User: The target is a glutathione S-transferase family protein from Hyphomicrobiales.

Target sequence: MSITIYGIAKSRAIRNLWACEELGLAYTHVPVVYGPMGSRKPDFLAINPNGRVPAADVDGVILWESLAINLHLARKAGGPLAPESVDEEGLMTMWSMWAVTEVEAAALALLQHETVKPEAERDPAVVAKSTETLKAPLAVLEGHLASHGGHLVGNRFTIADLNVACCVFYLRFSGLLADKPAIRGWYEAAMARPAAKKAFALRGD

Starting binder: GLSAAELIDLYLSQIVAIILRPGLTAEDREEMAALFRKVEAAIDRYIRENPEISPEEAERMRARAREDYDGNVGGV

Predicted complex (target, then binder):
């Protein structure tokens, strides 16, 4: 398998770098920054017309959407992270899409307005709205993990856990997980994996 | 001297060089913040030198630069 991952490790490309490490896949990492000095240059727009990172070239097939890239990589590589059946594949796709639609944007907004942005640029209304938006999906995730042995699919760590944990990553400084012990335990176990430690070290946090 | 557009490109290039360092220190983050303030000043100069730019477009230019910077530096 020939793999190129485009995007700096501080971007959502970290999700793809982690997946490659978990799957034991060799890859070329091209650290493209977001914006006019990277992802919106003409040469990169020829790869990803959306002008965003990450993108991936997997055996000549260009993909974007970080979690979709990961589903594709796991399916091609096989092994314990991969779906063992059509039903598992459906569930892994379901959790990945769910994380993007129900969690990611609100979690990122919360991270930005509670921690990352300068205090003068923070908006309490965004914090309040993001907190409210996250109540139902965090309860769903907590309940599922608590009743399924701390895994999303197949009673083992899979690409679904990796994908969803990458969205929960935005909540790592949040008080919203204080009463969510199944999420906290699952997230901590995911991030403690040797492949996660190796990949996340590339961010230079 | 450099034009406003050339200064924007220069300061953004310097920020990218810091972003690509292995391991970012608190000093690196302060250096990027100082460079980004220079990007903002150069954008303001560019807007002043180009009066055909509407106030709405000027605000979009500033917001886009901030969004790009936050996307690269915010550790997200």
């Amino acid at each position: 398998m020939s793999i190129t991952i485009y995007g700096i490790a501080k971007s959502r490309a970290i999700r793809n770098l982690w997946a490659c490490e978990e799957l034991g896949l060799a890859y070329t990492h091209v650290p493209v920054v977001y914006g006019p000095m990277g992802s919106r240059k003409p040469d990169f727009l020829a790869i990803n017309p959306n002008g965003r990172v990450p993108a991936a070239d997997v055996d000549g097939v260009i993909l974007w959407e970080s979690l979709a890239i990961n589903l594709h990589l796991a399916r091609k590589a096989g092994g314990p992270l991969a779906p063992e059946s059509v039903d598992e594949e459906g569930l892994m796709t379901m959790w990945s899409m769910w994380a993007v639609t129900e969690v990611e944007a609100a979690a990122l907004a919360l991270l930005q307005h509670e921690t990352v942005k300068p205090e003068a640029e923070r908006d309490p209304a965004v914090v309040a709205k993001s907190t409210e938006t996250l109540k139902a999906p965090l309860a769903v995730l907590e309940g599922h993990l608590a009743s399924h042995g701390g895994h999303l699919v197949g009673n083992r760590f899979t690409i679904a856990d990796l994908n969803v944990a990458c969205c929960v990553f935005y909540l790592r400084f949040s008080g919203l997980l204080a009463d969510k012990p199944a999420i906290r335990g699952w997230y901590e176990a995911a991030m403690a994996r040797p492949a996660a430690k190796k990949a996340f070290a590339l961010r230079g946090d | 001297g450099l034009s406003a557009a050339e200064l924007i490109d220069l300061y953004l290039s310097q920020i990218v060089a810091i972003i690509l360092r292995p391991g970012l220190t608190a000093e690196d983050r302060e250096e990027m913040a100082a460079l980004f303030r220079k990007v903002e000043a150069a954008i303001d100069r560019y807007i002043r030198e180009n009066p055909e730019i509407s106030p709405e477009e000027a605000e979009r230019m500033r917001a886009r630069a901030r969004e790009d910077y936050d996307g690269n530096v915010g550790g997200v």

All structures and binding effects here are predicted by computation, not measured in a laboratory.

Is predicted binding stronger or weaker for the binder mutant L24->T/R64->W/N72->V?

Model: Weaker. Binder N72 hydrogen-bonds to the backbone of target Y34, whereas valine can only rest against that residue. W64 removes a positive charge near target R40, and T24 trades packing for a hydrogen bond to target K10. Both look helpful, but the combination falls short.

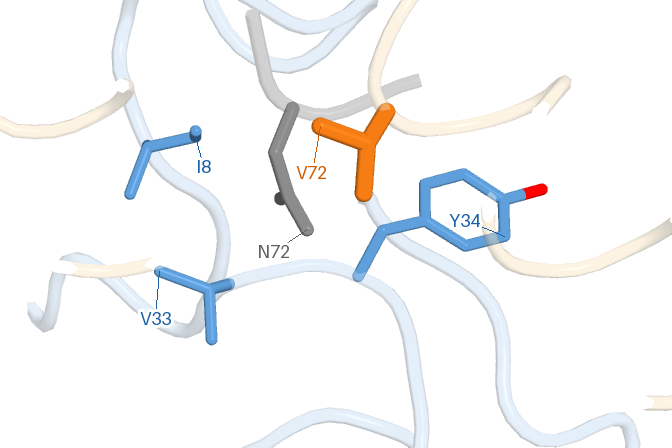
N72->V near target I8, V33 and Y34, with the old side chain gray, the new one orange and target residues blue. Dashes in these pictures mark polar contacts in a single prediction; the text counts only contacts that most of the models share.

User: How does binding shift, if at all, with D9->P/R66->M/N72->E?

Model: It is predicted to shift downward. The binder changes pose, and E72 forms a salt bridge with target R12 in place of the hydrogen bond to target Y34. M66 loses the salt bridge to target E121. Binder position 9 only grazes target M37 either way, but proline may disturb the first helix.

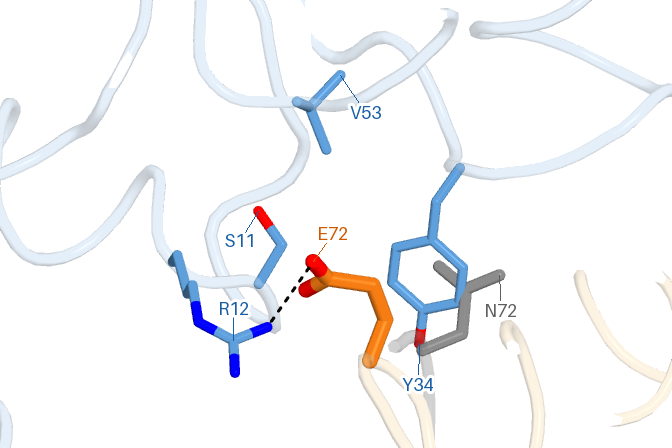
N72->E near target S11, R12, Y34 and V53, with the old binder laid onto the new pose.

User: True or false: with L24->Q/D68->Q/N72->I, the binder no longer binds as well as the starting design.

Model: True, it is predicted to bind less well. Neutral Q68 still lies against target Y34 but loses aspartate's salt bridge to target R40, a plausible cost. I72 gives up the hydrogen bond to target Y34, and Q24 hardly reaches target K10, which leucine leans on.

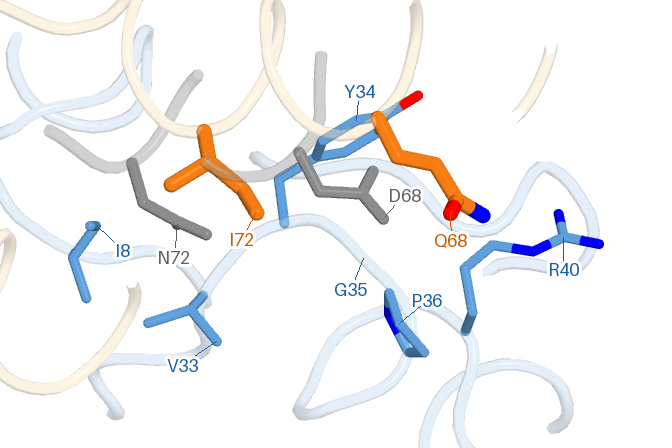
D68->Q and N72->I near target V33, Y34, P36 and R40.

User: Does the L20->I/D68->A mutant bind less well than the starting design?

Model: Yes, less well, by prediction. A68 keeps contact with target Y34 but has no charge to pair with target R40. Binder L20 sits against target P31, while isoleucine only brushes target K10 and V33. Either loss could matter.

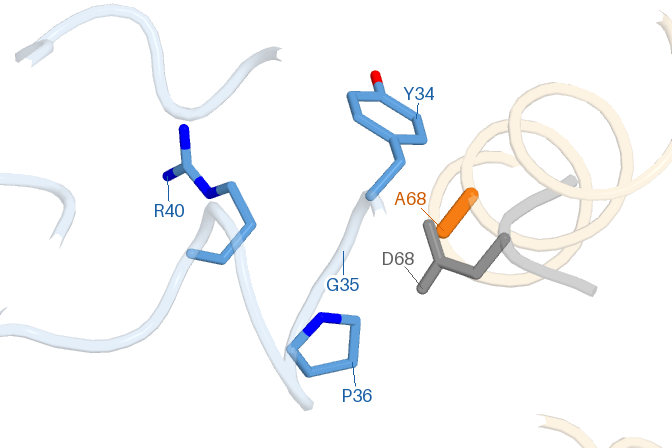
D68->A near target Y34, G35, P36 and R40.

User: How would you describe the impact of G23->N/N72->M/V76->S on binding?

Model: Most likely negligible, the predictions say. M72 loses the hydrogen bond to target Y34, and the binder's last residue leaves target L108. New backbone hydrogen bonds, from binder N23 to target G204 and from binder S76 to target R203, may compensate. The starting design stays.

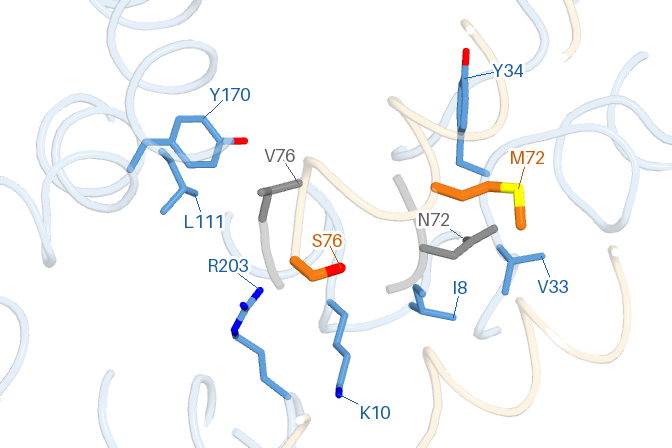
V76->S and N72->M with target K10, Y34, Y170 and R203.

User: Pick the word for R64->Q/V76->I: stronger or weaker?

Model: Neither; predicted binding is about equal, so these mutations are not kept. Q64 removes the like charge beside target R40 but also most of the contact. I76 exchanges valine's packing against target L108 for contact with target K10 and a backbone hydrogen bond to target R172.

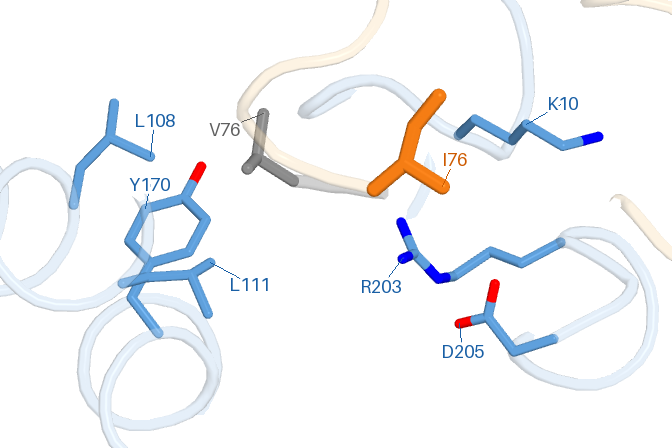
V76->I near target K10, L108, Y170 and R203.

User: Can you tell me how binding shifts with L12->R/R29->K/D68->A?

Model: It shifts far downward in the prediction. The mutant cannot be placed reliably on the target, so its contacts are unknown. In the starting design, binder L12 lies against target M37, binder D68 pairs with target R40, and binder R29 just grazes target D205. Disrupting a hydrophobic contact and a salt bridge together may be too much.

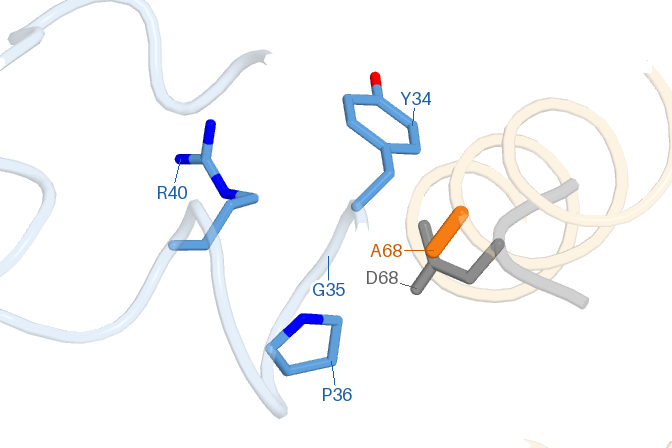
D68->A with target Y34, G35, P36 and R40.

User: True or false: G71->I/N72->H makes the binder bind less well than the starting design.

Model: False; it is predicted to bind better. In the binder's third helix, G71 has no lasting contact, while isoleucine supplies a hydrophobic side chain against target Y34. H72 preserves asparagine's packing and hydrogen bond with that same residue. Fuller coverage of the tyrosine may explain the gain, though binder R29 and E30 also pick up target V116 and P118. Both mutations carry forward as the best design so far.

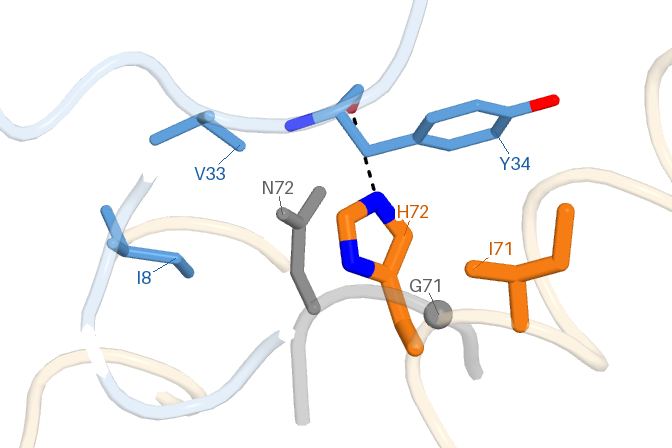
N72->H and G71->I near target I8, V33 and Y34.

User: Does D9->W/P22->N bind less well than the best design so far?

Model: No, about as well, as modelled. W9 and N22 turn glancing contacts with target M37 and G204 into closer packing. Binder V16 loses target M37, however, so the tryptophan may mostly redistribute contact. Neither mutation is kept.

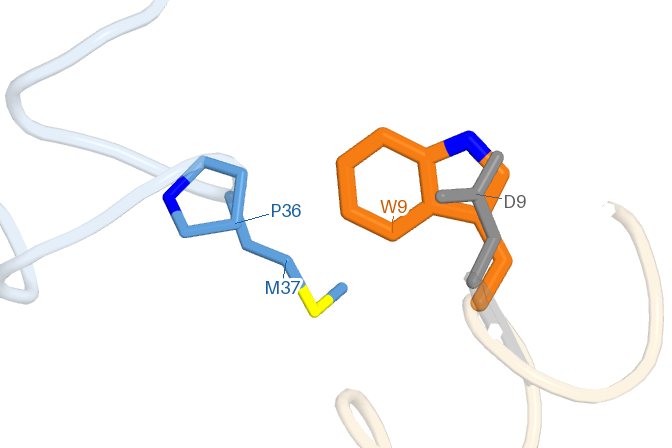
D9->W near target P36 and M37.

User: What is the impact of P22->T/A33->M/V76->N?

Model: The predicted impact is negative. T22 loses proline's faint contact with target G204, but M33 settles against target P118 and N76 gains a backbone hydrogen bond to target R203, both only grazed before. Those changes hardly explain the drop. It may come from binder R29 and E30 losing target V116 and P118.

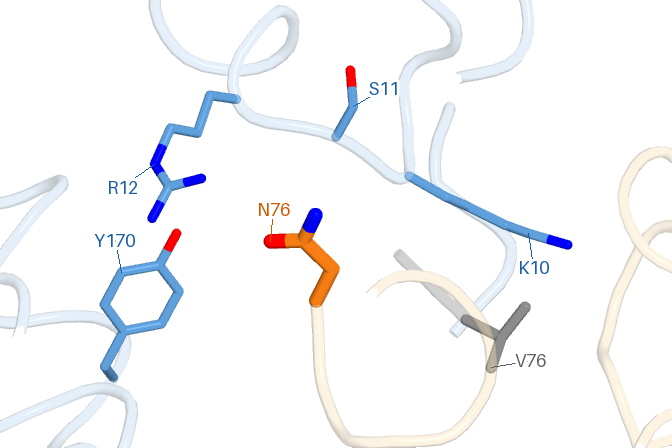
V76->N near target K10, S11, R12 and Y170, with the old binder laid onto the new pose.

User: Stronger or weaker with R29->E/E30->Q/R64->K?

Model: Weaker, by prediction. In the binder's second helix, R29 rests on target V116 and hydrogen-bonds to its backbone, while E30 meets target P118. Neither replacement holds a steady contact, which probably loosens this side of the interface. K64 still puts a positive charge beside target R40.

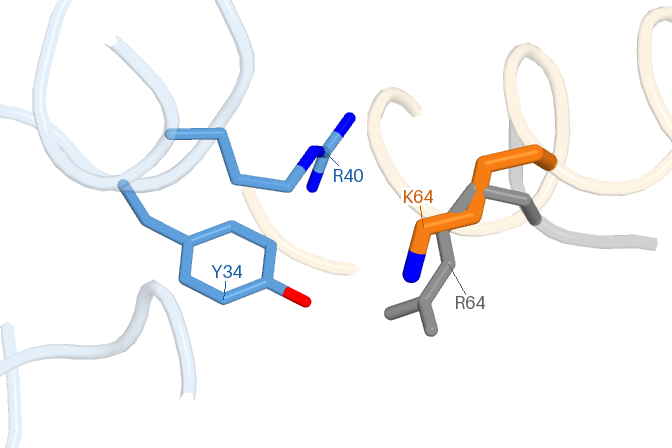
R64->K near target Y34 and R40.

User: Which way, if any, does I19->V/G74->P shift binding?

Model: Computed binding shifts downward. V19 keeps the backbone hydrogen bond to target K10, and P74 presses against target Q112 and V116, where glycine makes little contact. The contacts do not explain the loss, though proline may strain the end of the binder's third helix.

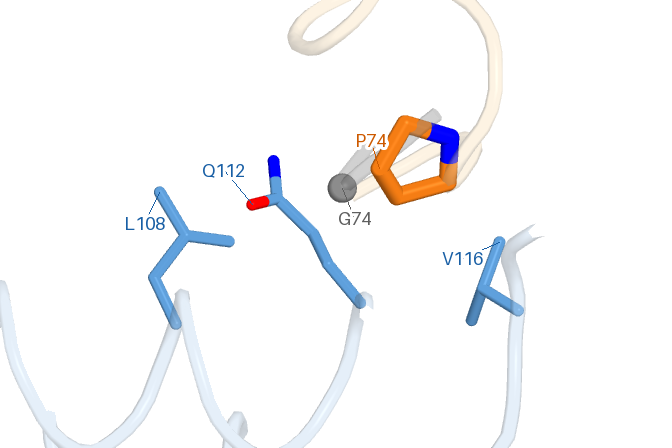
G74->P near target L108, Q112 and V116.

User: True or false: R29->I/Y69->D/H72->I no longer binds as well as the best design so far.

Model: True, it is predicted to bind far less well. Each mutation removes a hydrogen bond: I29 to the backbone of target V116, D69 to target E121, and I72 to the backbone of target Y34. Packing around target Y34 thins as well. New salt bridges, including one from D69 to target K117, apparently cannot make up for this.

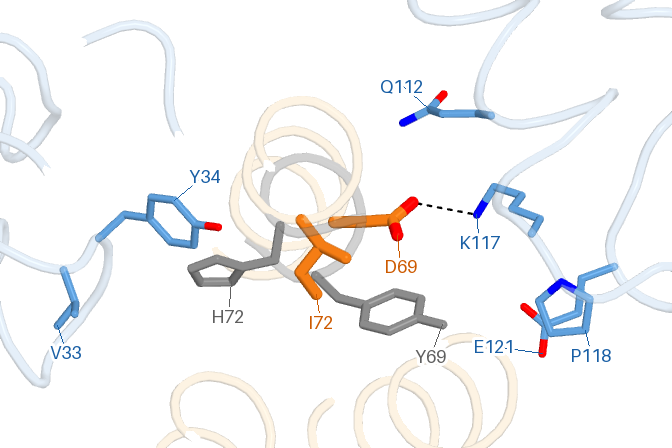
Y69->D and H72->I with target Y34, K117, P118 and E121.

User: Does V16->A/G74->F bind less well than the best design so far?

Model: Yes, less well in the prediction. Binder V16 spans target V33 and M37, but the smaller alanine reaches only V33. F74 adds packing against target V116, K117 and P118 that glycine lacks, while binder R29 and E30 lose their hold on that patch. This mutant alone cannot separate the two effects.

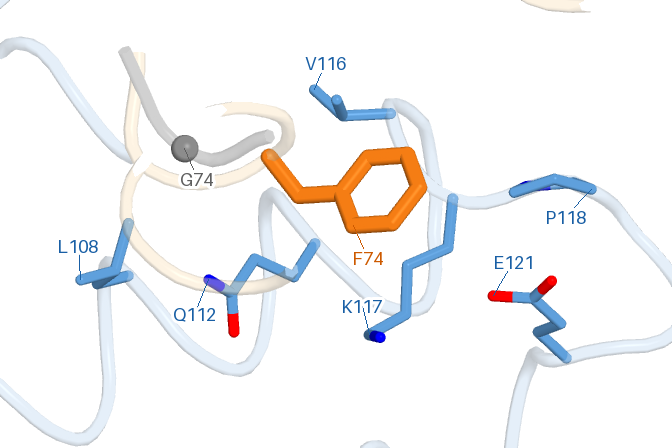
G74->F near target Q112, V116, K117 and P118.

User: How would you describe the impact of I19->Y/R64->Q/V76->Q?

Model: Positive, according to the predictions. Y19 keeps the backbone hydrogen bond to target K10, adds another to that residue's backbone, and lies against target I8 and K10, a setting that suits a ring with a polar tip. Q64 touches target R40 without the charge repulsion. Where valine only brushes target R203, Q76 makes a backbone hydrogen bond to it and also meets target S11. All three join the best design so far, with their separate contributions unknown.

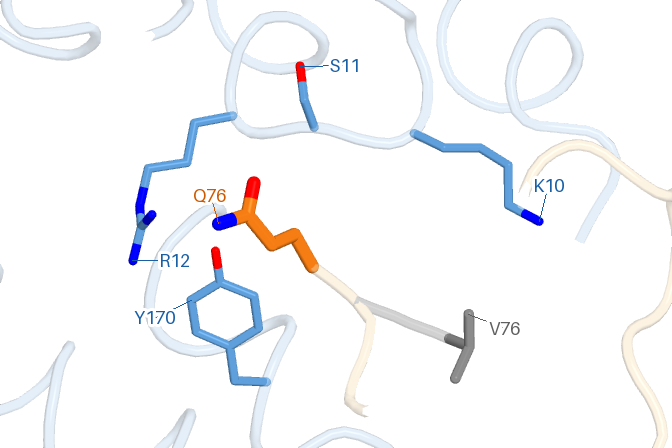
V76->Q near target K10, S11, R12 and Y170, with the old binder laid onto the new pose.

User: Is R45->Q/H72->L/G74->F stronger or weaker?

Model: Stronger, as predicted, and all three are kept. F74 replaces glycine's slight contacts with a ring across target V116, K117 and P118, plus a backbone hydrogen bond to target Q112. L72 touches target Y34 less than histidine does, and binder position 45 stays off the interface. Unlike the earlier F74 mutant, this one retains binder V16, which regains target M37. That suggests alanine was the earlier problem, although the other mutations differ too.

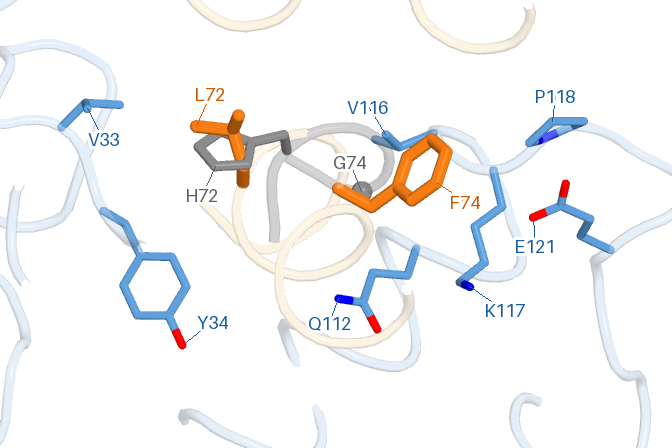
G74->F and H72->L with target Y34, Q112, V116, K117 and P118.

User: How does binding shift, if at all, with R29->W/D68->E?

Model: It is expected to shift downward. W29 makes fuller contact with target V116 than arginine now does. E68 keeps the salt bridge to target R40, but its packing moves from target P36 to Y34. The contacts give no clear cause; the longer acid may simply fit less well.

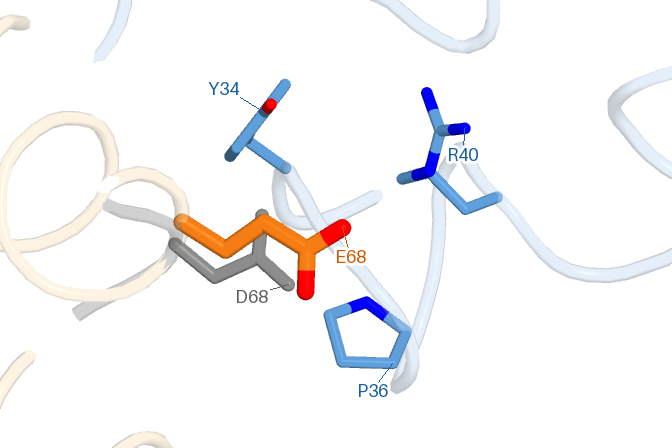
D68->E near target Y34, P36 and R40.

User: True or false: L12->W/P22->G/Q76->V binds less well than the best design so far.

Model: True, and the predicted drop is large. Binder Q76 nestles against target K10 and S11 with a backbone hydrogen bond to target Y170, whereas valine only skims them. G22 loses proline's contact with target G204, and binder Y19 and R21 lose their backbone hydrogen bonds to target K10, perhaps because glycine loosens the loop. W12 keeps target M37 and adds P36 without rescuing the mutant.

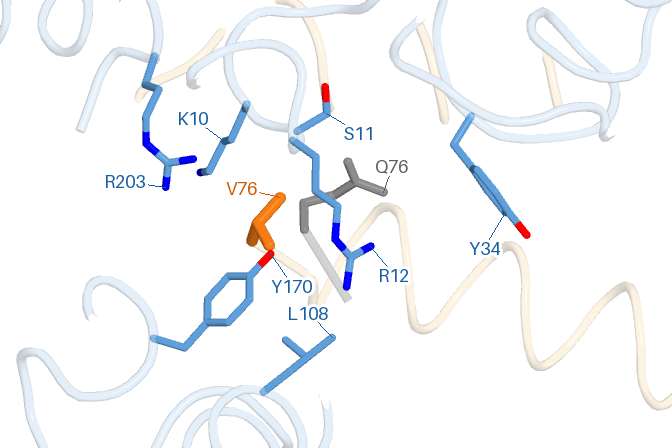
Q76->V near target K10, S11, Y170 and R203.

User: Which design is best overall, and what does this target want from a binder?

Model: The best carries I19->Y/R45->Q/R64->Q/G71->I/N72->L/G74->F/V76->Q. It is predicted to bind far better than the start, with a confidently modelled interface.

Final binder: GLSAAELIDLYLSQIVAIYLRPGLTAEDREEMAALFRKVEAAIDQYIRENPEISPEEAERMRAQAREDYDILVFGQ

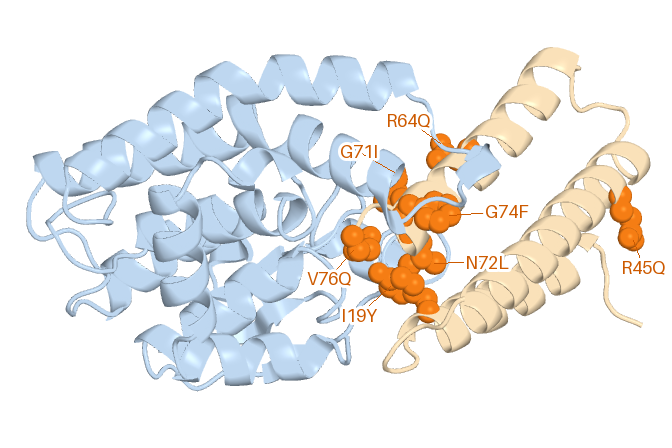
The final complex, with the target pale blue, the binder pale orange and side chains that differ from the start as orange spheres.

Because the mutations come in groups, preferences at single positions are inferences. On the binder's first helix, the predictions favor hydrophobic L12, V16 and L20 against target M37, V33 and I8, and a tyrosine at 19 that both packs and hydrogen-bonds at target K10. The following binder loop, R21 to G23, holds target K10 and G204 largely through its backbone.

On the third helix, they favor a short acid at 68 for target R40, with neutral glutamine at 64 compatible beside it, a hydrophobic residue at 71 for target Y34, and an aromatic ring at 74 for target V116, K117 and P118. Glutamine at 76 suits the polar site around target K10, S11 and Y170. Binder position 72 can do without its original hydrogen bond in this setting.

The predictions argue against replacing binder D68 or L12, shrinking V16, or putting proline into the helices. Extra bulk or a new salt bridge is no guarantee of better predicted binding, especially when existing contacts are lost in exchange.